Designing a minibinder against a helix-turn-helix domain-containing protein

The site on this helix-turn-helix domain-containing protein poses a problem of mixed chemistry. A phenylalanine, a leucine and several alanines offer nonpolar surface, but they lie among flexible charged side chains and the polar groups of threonines and backbone. A binder has to cover the nonpolar parts while compensating any polar group that it removes from water.

Target sequence: MTGIEKAIQKFGTGAALGRALGFSKMTISNWKKTGIPPDHIRSVFELTGVTPHELRPDLYPNPTDALPSQEASAK

Starting minibinder, 88 residues: SPEAELEANREEVRRLYDALAGGAEAIRPSSLKYPSRDVEERFRDLVEGFSPEPGAFTREDLEAQLANAAAGLLRYLIPLYRAILAAQ

Co-folded model of the target and the binder:
């Protein structure tokens, strides 16, 4: 399951997630194909708990990238 | 603790749901007053995702919504429910 699919699941539908972000359900559905735009990663993470790594592993290759320091692995 | 905050926020949503339902078995979105069309659409979109019967949102449907809700969803739900409740 992709990061955007996990985020949709947290809200129940793409329509619900889109409404919270200010986007149509079609825009959210297109993100399944195109990837979430980088400038929406933070807001989706804050709303859903799905991490930047899960949303865009190409931009955040480490699982702890862009996480609050308290949530980061102590490795 | 983050876990305690999550549970406190779940309990707040439950309390708001119960106040809005007013003892009914389900909230019926069509029977509510809304402060705006935007608030109405936000509530209906969320209900659609967690209710097999689109005309009614039961306490069981609420529990399914809350079971995996992240902090952000709970922070979204609380002011939404408060706004709807205040419009009654």
């Amino acid at each position: 399951m992709t990061g955007i699919e996990k985020a949709i699941q947290k809200f129940g539908t793409g329509a619900a997630l889109g409404r919270a972000l200010g986007f149509s359900k079609m825009t959210i559905s297109n993100w399944k194909k195109t990837g979430i735009p980088p400038d929406h990663i933070r807001s989706v993470f804050e709303l859903t708990g799905v991490t930047p790594h899960e949303l865009r592993p190409d931009l955040y290759p480490n699982p702890t990238d862009a996480l609050p320091s308290q949530e980061a692995s102590a490795k | 603790s983050p876990e305690a905050e999550l549970e406190a926020n779940r309990e707040e949503v439950r309390r708001l749901y119960d106040a809005l339902a007013g003892g009914a078995e389900a909230i019926r979105p069509s029977s509510l007053k809304y402060p705006s069309r935007d608030v109405e659409e936000r509530f209906r979109d969320l209900v659609e995702g967690f209710s097999p019967e689109p005309g009614a949102f039961t306490r069981e449907d609420l529990e399914a919504q809350l079971a995996n809700a992240a902090a952000g969803l709970l922070r979204y739900l609380i002011p939404l429910y408060r706004a709807i409740l205040a419009a009654q």

All structures and binding outcomes here are computational estimates drawn from predicted interfaces, and none has been measured.

In the starting model, the binder's helix 2 places Glu41, Arg42 and Asp45 around target Arg19. Both acids form salt bridges with it, while Arg42 rests against it and hydrogen bonds to its backbone. Asp45 also meets target Ala15 and Ala16. Binder Leu46 and Phe50 from helix 2 join Leu73 and Tyr76 from helix 4 around target Phe11. In the loop before helix 4, binder Asn68 makes a backbone hydrogen bond to target Lys10, and binder Ala70 touches target Thr48. Each trial mutates the best design so far, called the baseline, and is compared with it.

Trial 1, S30E+P79E, is predicted to be beneficial. Binder position 30 is in a loop and position 79 is in helix 4, and neither holds a lasting contact with the target before or after. Replacing a proline might favor the helix, but the contacts do not explain the gain, and neither mutation can be credited alone. Both enter the baseline.

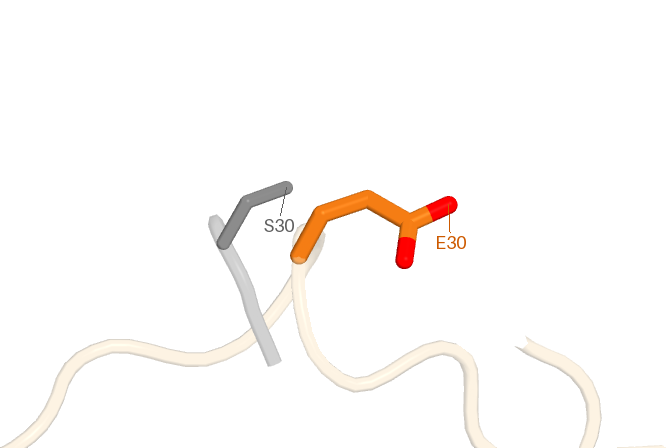
S30E, with no target residue near enough to draw; close-ups show the old side chain in gray, the new one in orange and target residues in blue. These views use one predicted model apiece and draw its polar contacts as dashes; some don't hold up in repeat predictions, and the text doesn't count them.

Trial 2 makes Y76I, which is predicted to be deleterious. In helix 4, the tyrosine lies against target Phe11 and Ala20, whereas isoleucine keeps Phe11 and trades Ala20 for Leu47. The hydrogen bonds from binder Arg42 to target Arg19 and from binder Asn68 to target Lys10 also disappear, suggesting that the shorter, branched side chain changes how the binder sits. Tyr76 stays.

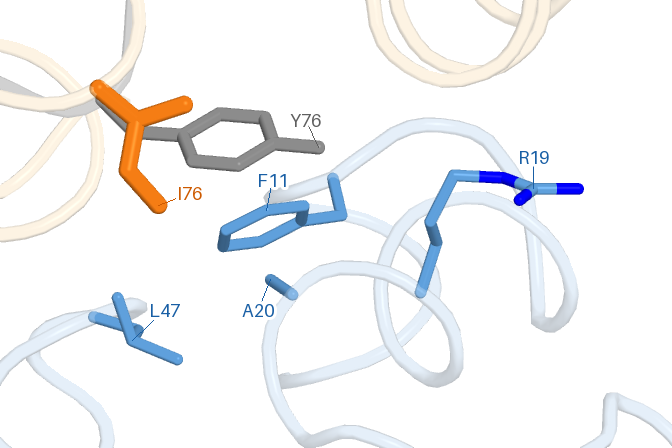
Y76I with target Phe11, Arg19, Ala20 and Leu47.

In trial 3, G49V is predicted to be strongly deleterious. Binder Gly49 in helix 2 only grazes target Gly12 and Thr13, and the valine variant cannot be placed reliably on the target. A likely reading is that the helix passes too close to this target loop to fit a branched side chain, so the glycine is retained.

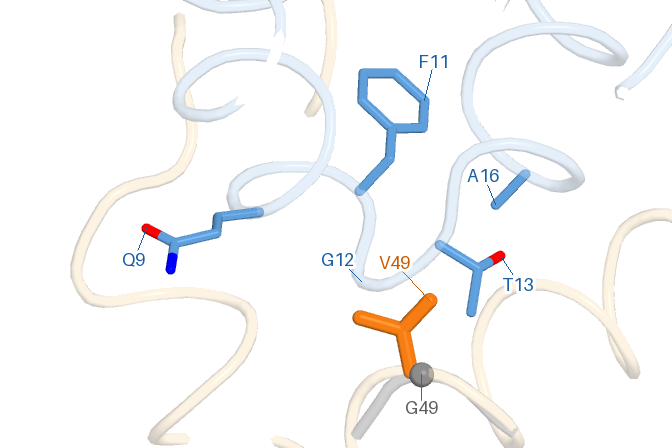
G49V laid onto the earlier design's pose, with target Gln9, Phe11, Gly12, Thr13 and Ala16.

Trial 4 combines P2R+N9A+P52S and is predicted to be beneficial. Binder positions 2 and 9 lie in helix 1 and position 52 in a loop, and none engages the target consistently with either side chain. Alanine generally suits a helix better than asparagine, but the interface offers no explanation and the individual effects are unknown. All three mutations are carried forward.

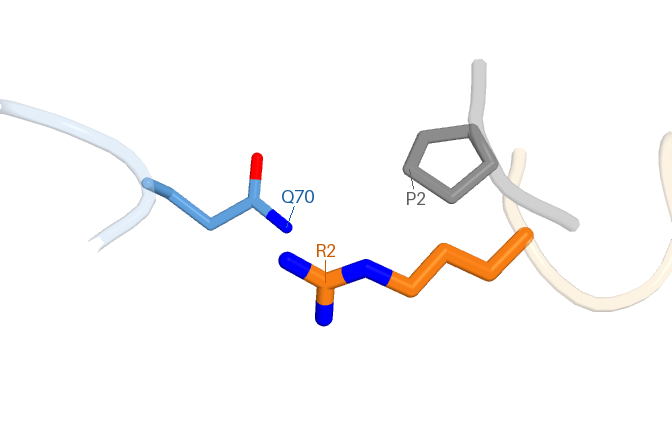
P2R with target Gln70.

For trial 5, A70R+L73I, the predicted effect is strongly deleterious. The binder's loop alanine sits against target Thr48, while arginine merely brushes Thr48 and Lys10. In helix 4, Ile73 preserves leucine's contact with target Phe11 and its backbone hydrogen bond with Leu47, and also reaches Lys10 and Thr48. Meanwhile, binder Leu46 loses target Ala16. Either the added bulk or the altered branching could be disturbing the fit, and neither mutation is kept.

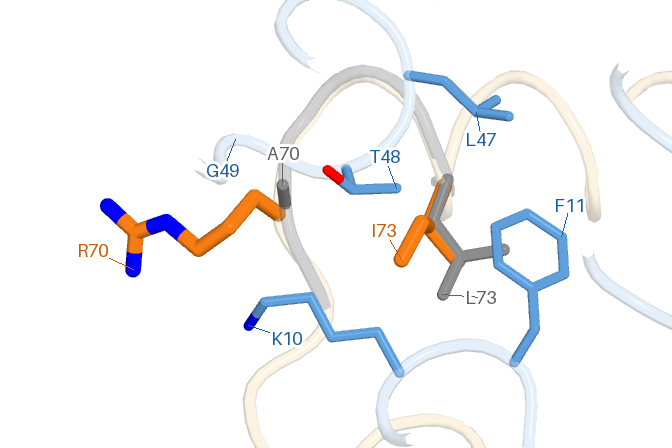
A70R+L73I with target Lys10, Phe11, Leu47, Thr48 and Gly49.

Trial 6, E41D+L73Y, is predicted to be strongly deleterious. It shortens the helix 2 acid that pairs with target Arg19 and puts a larger, hydroxyl-bearing ring in place of the leucine beside target Phe11. No dependable model of the complex emerges, so the new contacts and each mutation's share of the loss are unknown. The baseline stands.

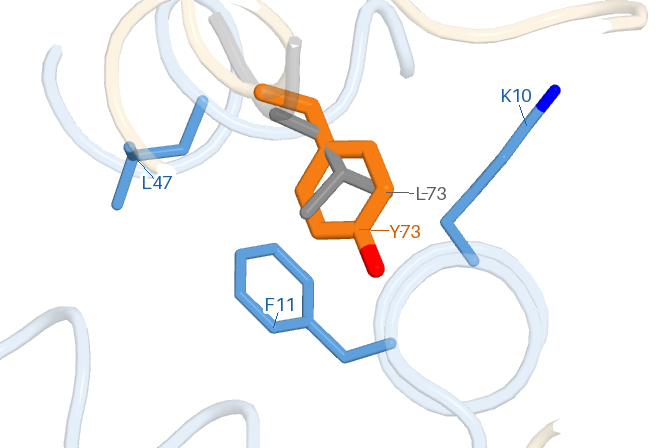
L73Y with target Lys10, Phe11 and Leu47.

The mutation in trial 7, F50D, is predicted to be strongly deleterious. Binder Phe50 in helix 2 covers target Phe11 and Gly12, and with aspartate the binder has no convincing bound arrangement. A small charged group is probably a poor substitute here, since it supplies little nonpolar surface and is costly to strip of water. Phe50 remains.

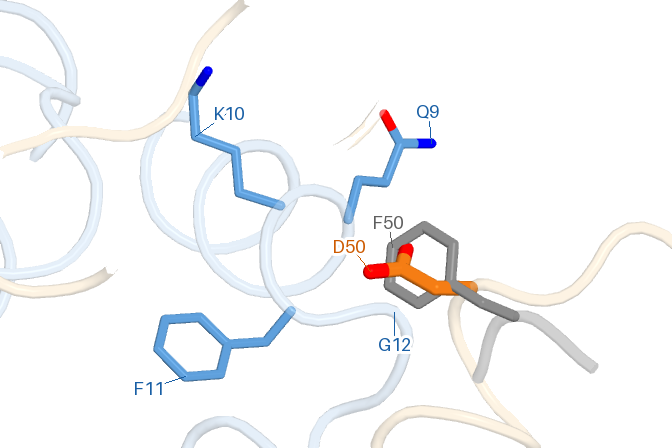
F50D with target Gln9, Lys10, Phe11 and Gly12.

Trial 8 introduces R42D, and the prediction is strongly deleterious. Binder Arg42 lies along target Arg19 and hydrogen bonds to its backbone, but the variant's position on the target is uncertain. Although an acid near an arginine looks attractive, aspartate is short and cannot donate a side-chain hydrogen bond. It may also crowd negative charge beside binder Glu41 and Asp45. The mutation is dropped.

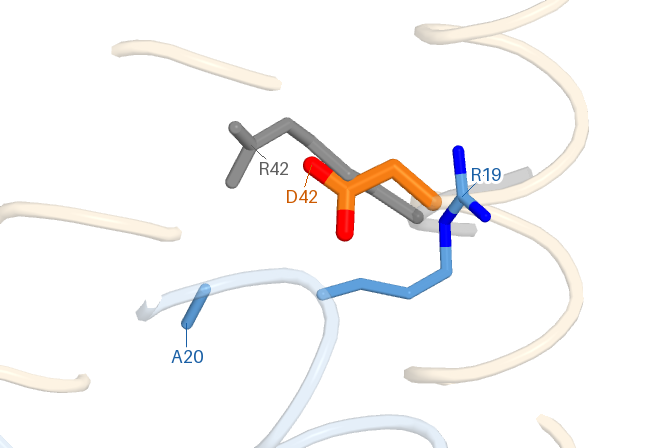
R42D with target Arg19 and Ala20.

In trial 9, L73E is predicted to be strongly deleterious. The glutamate keeps leucine's contact with target Phe11 and the backbone bond with Leu47, touches Lys10 and Thr48, and even forms a salt bridge with Lys10. However, binder Leu46 loses target Ala16. The new ion pair apparently cannot repay the altered packing and the cost of a charge beside an aromatic ring. Leu73 stays.

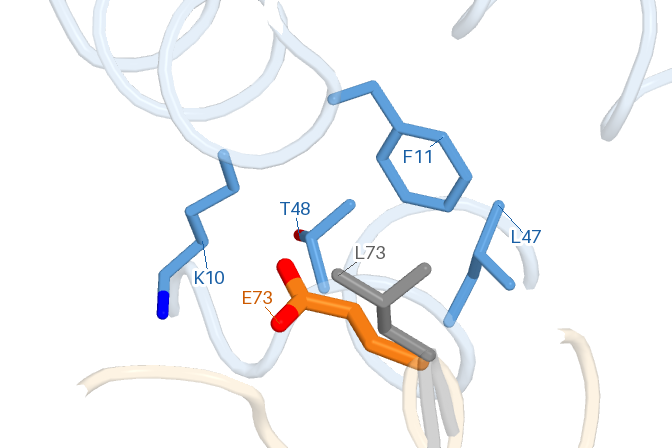
L73E with target Lys10, Phe11, Leu47 and Thr48.

Trial 10 tests Y76W, which is predicted to be strongly deleterious. Tyrosine spans target Phe11 and Ala20, whereas tryptophan leaves the complex without a trustworthy geometry and is not adopted. Together with the isoleucine result, this suggests that binder position 76 depends on the size and shape of tyrosine, and that being hydrophobic or aromatic is not enough.

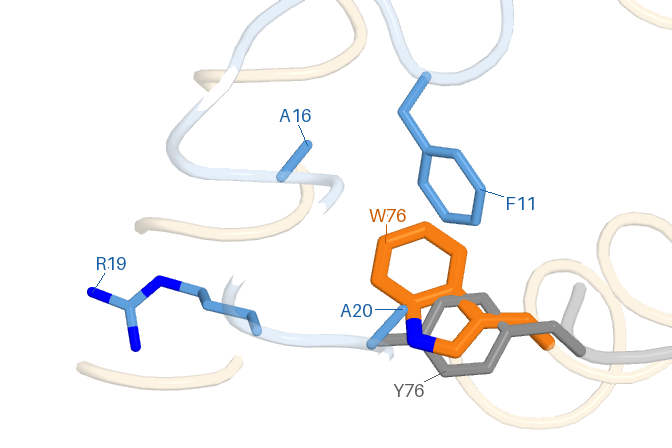
Y76W with target Phe11, Ala16, Arg19 and Ala20.

Trial 11, R42Q, is predicted to be deleterious. Glutamine still leans on target Arg19 but lacks the hydrogen bond to its backbone. Binder Asp45 gains packing with Arg19 and a backbone hydrogen bond to target Thr13, apparently without making up the difference. The loss is milder than with aspartate, plausibly because glutamine is longer and uncharged. The baseline keeps Arg42.

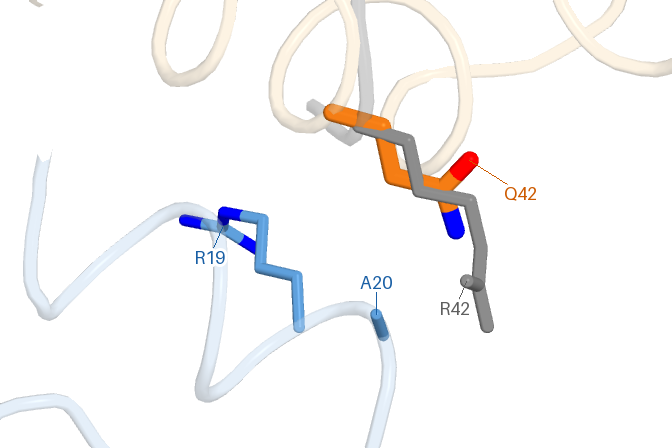
R42Q with target Arg19 and Ala20.

Trial 12 pairs E41Y+R42M, with a deleterious predicted outcome. Both new helix 2 side chains touch target Arg19, but the salt bridge from position 41 and the hydrogen bond from position 42 are gone. Binder Asp45 again picks up a backbone bond to target Thr13. Packing alone seems an incomplete replacement for the polar contacts, although the two mutations are not separated here. Neither is retained.

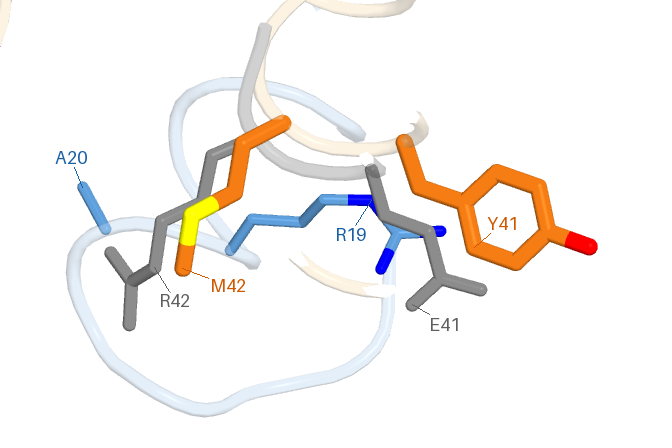
E41Y+R42M with target Arg19 and Ala20.

In trial 13, D38T+E41R+L73M is predicted to be strongly deleterious. Thr38 in helix 2 gives up aspartate's faint contact with target Arg19, and Arg41 replaces a salt bridge with a positive charge close to that same arginine. Met73 holds the contacts with target Phe11 and Leu47 and adds Lys10. Repulsion is a reasonable suspect, but the more flexible methionine could contribute too. The baseline is unchanged.

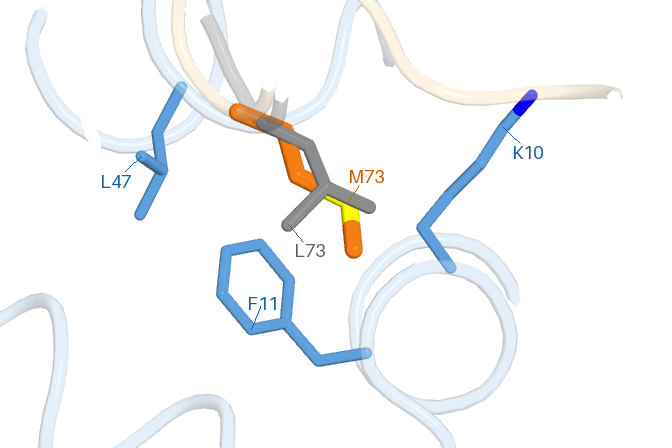
L73M with target Lys10, Phe11 and Leu47.

Trial 14 makes A70S, which is predicted to be strongly beneficial. Like alanine, serine at this binder loop position fits against target Thr48, and it adds a hydrogen bond to the backbone of target Leu47. The gain probably comes from a hydroxyl that satisfies a backbone group while taking up very little extra room. Ser70 joins the baseline.

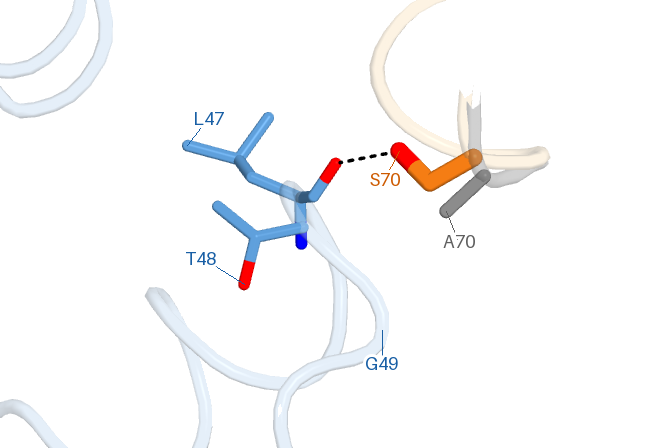
A70S with target Leu47, Thr48 and Gly49.

Trial 15, R42Q+L46V+R75T, is predicted to be deleterious. Gln42 again touches target Arg19 without bonding to its backbone. The shorter Val46 keeps target Ala16 but no longer reaches Phe11, and Thr75 in helix 4 loses arginine's glancing contact with target Glu46. Since R42Q is unfavorable by itself in trial 11, the cost of the other two mutations, if any, is unclear. None is carried forward.

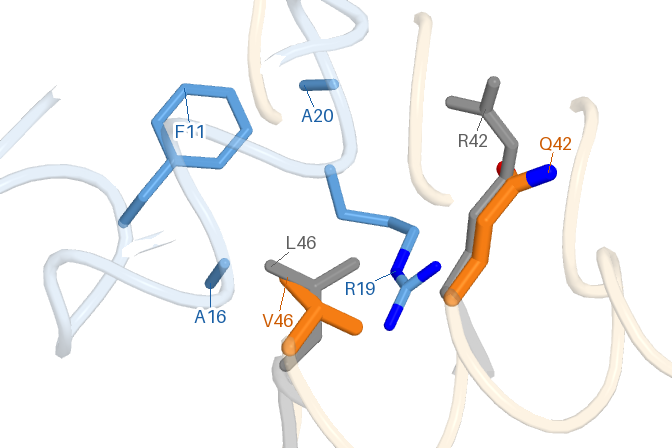
R42Q+L46V with target Phe11, Ala16, Arg19 and Ala20.

For trial 16, D45P+L73F, the prediction is strongly deleterious. Pro45 retains target Ala16 but loses Ala15 and the salt bridge to Arg19, while Phe73 has the same partners as leucine. Binder Asp38 gains a salt bridge to target Arg19 and binder Phe50 reaches target Lys10, without rescuing the design. Proline may strain helix 2, though the larger ring at position 73 could also be responsible. The pair is set aside.

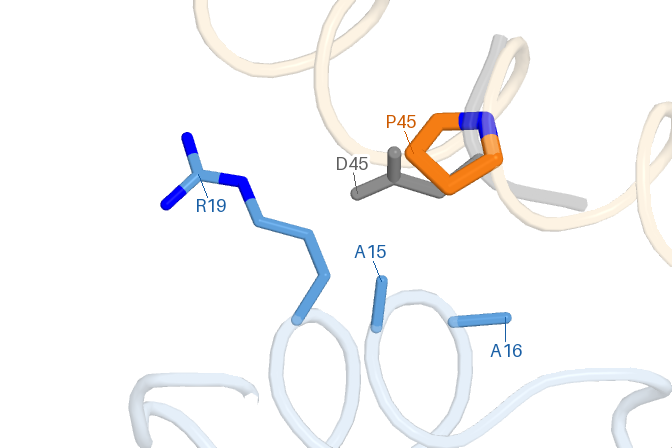
D45P with target Ala15, Ala16 and Arg19.

Trial 17 combines R42D+D45I+G72S and is predicted to be strongly deleterious. In the baseline, Arg42 and Asp45 make polar contacts with target Arg19, and Gly72 in helix 4 skims target Glu46 and Leu47. The variant yields no credible placement and is discarded. R42D alone produces a similar result, so little can be inferred about the other mutations.

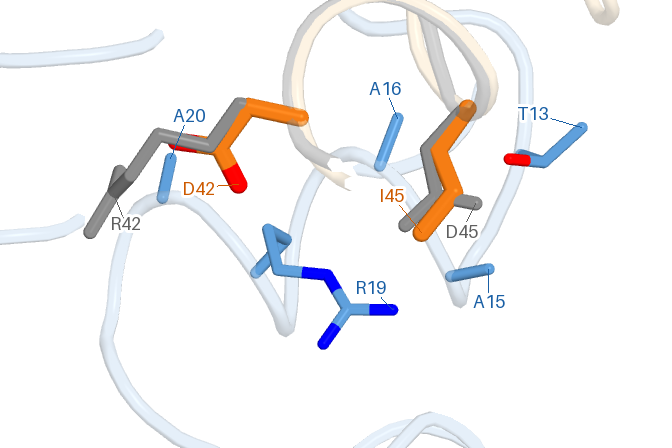
R42D+D45I laid onto the earlier design's pose, with target Thr13, Ala15, Ala16, Arg19 and Ala20.

In trial 18, E30S+P54G is predicted to be neutral. Both binder positions are in loops and have no persistent contact with the target in either form. The return to serine hints that Glu30 is not essential to the gain in trial 1, though the accompanying mutation prevents a clean comparison. The baseline keeps Glu30 and Pro54.

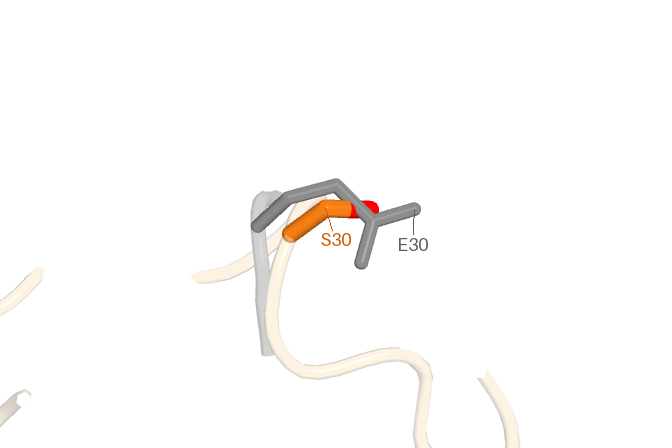
E30S, with no target residue close enough to be shown.

Trial 19, E41N, is predicted to be neutral. Asparagine stays against target Arg19 but gives up glutamate's salt bridge. That ion pair therefore appears dispensable, perhaps because binder Asp45 already offers the arginine a negative partner. With nothing gained, Glu41 remains.

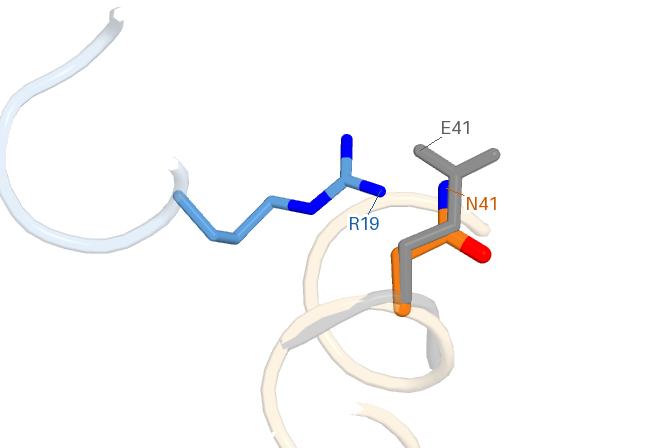
E41N with target Arg19.

The best design overall is the one from trial 14, which carries P2R+N9A+S30E+P52S+A70S+P79E. Together these mutations are predicted to be strongly beneficial relative to the start, and the interface is modelled with confidence.

Final sequence: SREAELEAAREEVRRLYDALAGGAEAIRPESLKYPSRDVEERFRDLVEGFSSEPGAFTREDLEAQLANASAGLLRYLIELYRAILAAQ

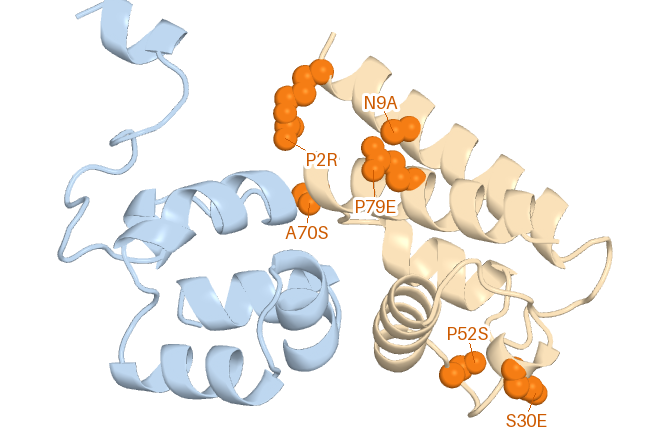
The whole final complex, with the target in pale blue, the binder in pale orange and side chains that differ from the start as orange spheres.

The predictions favor a binder that surrounds target Phe11 with closely fitted, largely nonpolar side chains: Leu46, Phe50, Leu73 and Tyr76. Single mutations support the last three, arguing against an acid at position 50 or 73 and against isoleucine or tryptophan at 76. Every replacement of Leu73 belongs to a much poorer design, although most come with other mutations. Binder position 49 appears best left as glycine, where helix 2 passes target Gly12 and Thr13.

Around this core, the predictions favor hydrogen bonds to the target's backbone. A small hydroxyl-bearing serine at binder position 70, bonding to target Leu47, gives the clearest gain, and position 42 prefers the long donor side chain of arginine against target Arg19. Binder Asp45 supplies a salt bridge to that arginine but is never changed alone, while position 41 accepts either glutamate or asparagine. Aspartate or glutamine at 42 is best avoided, as are, on the weaker evidence of combined mutations, arginine at 41 or 70 and proline at 45. Added contacts are not in themselves expected to improve binding, and the one that helps here leaves the existing packing intact.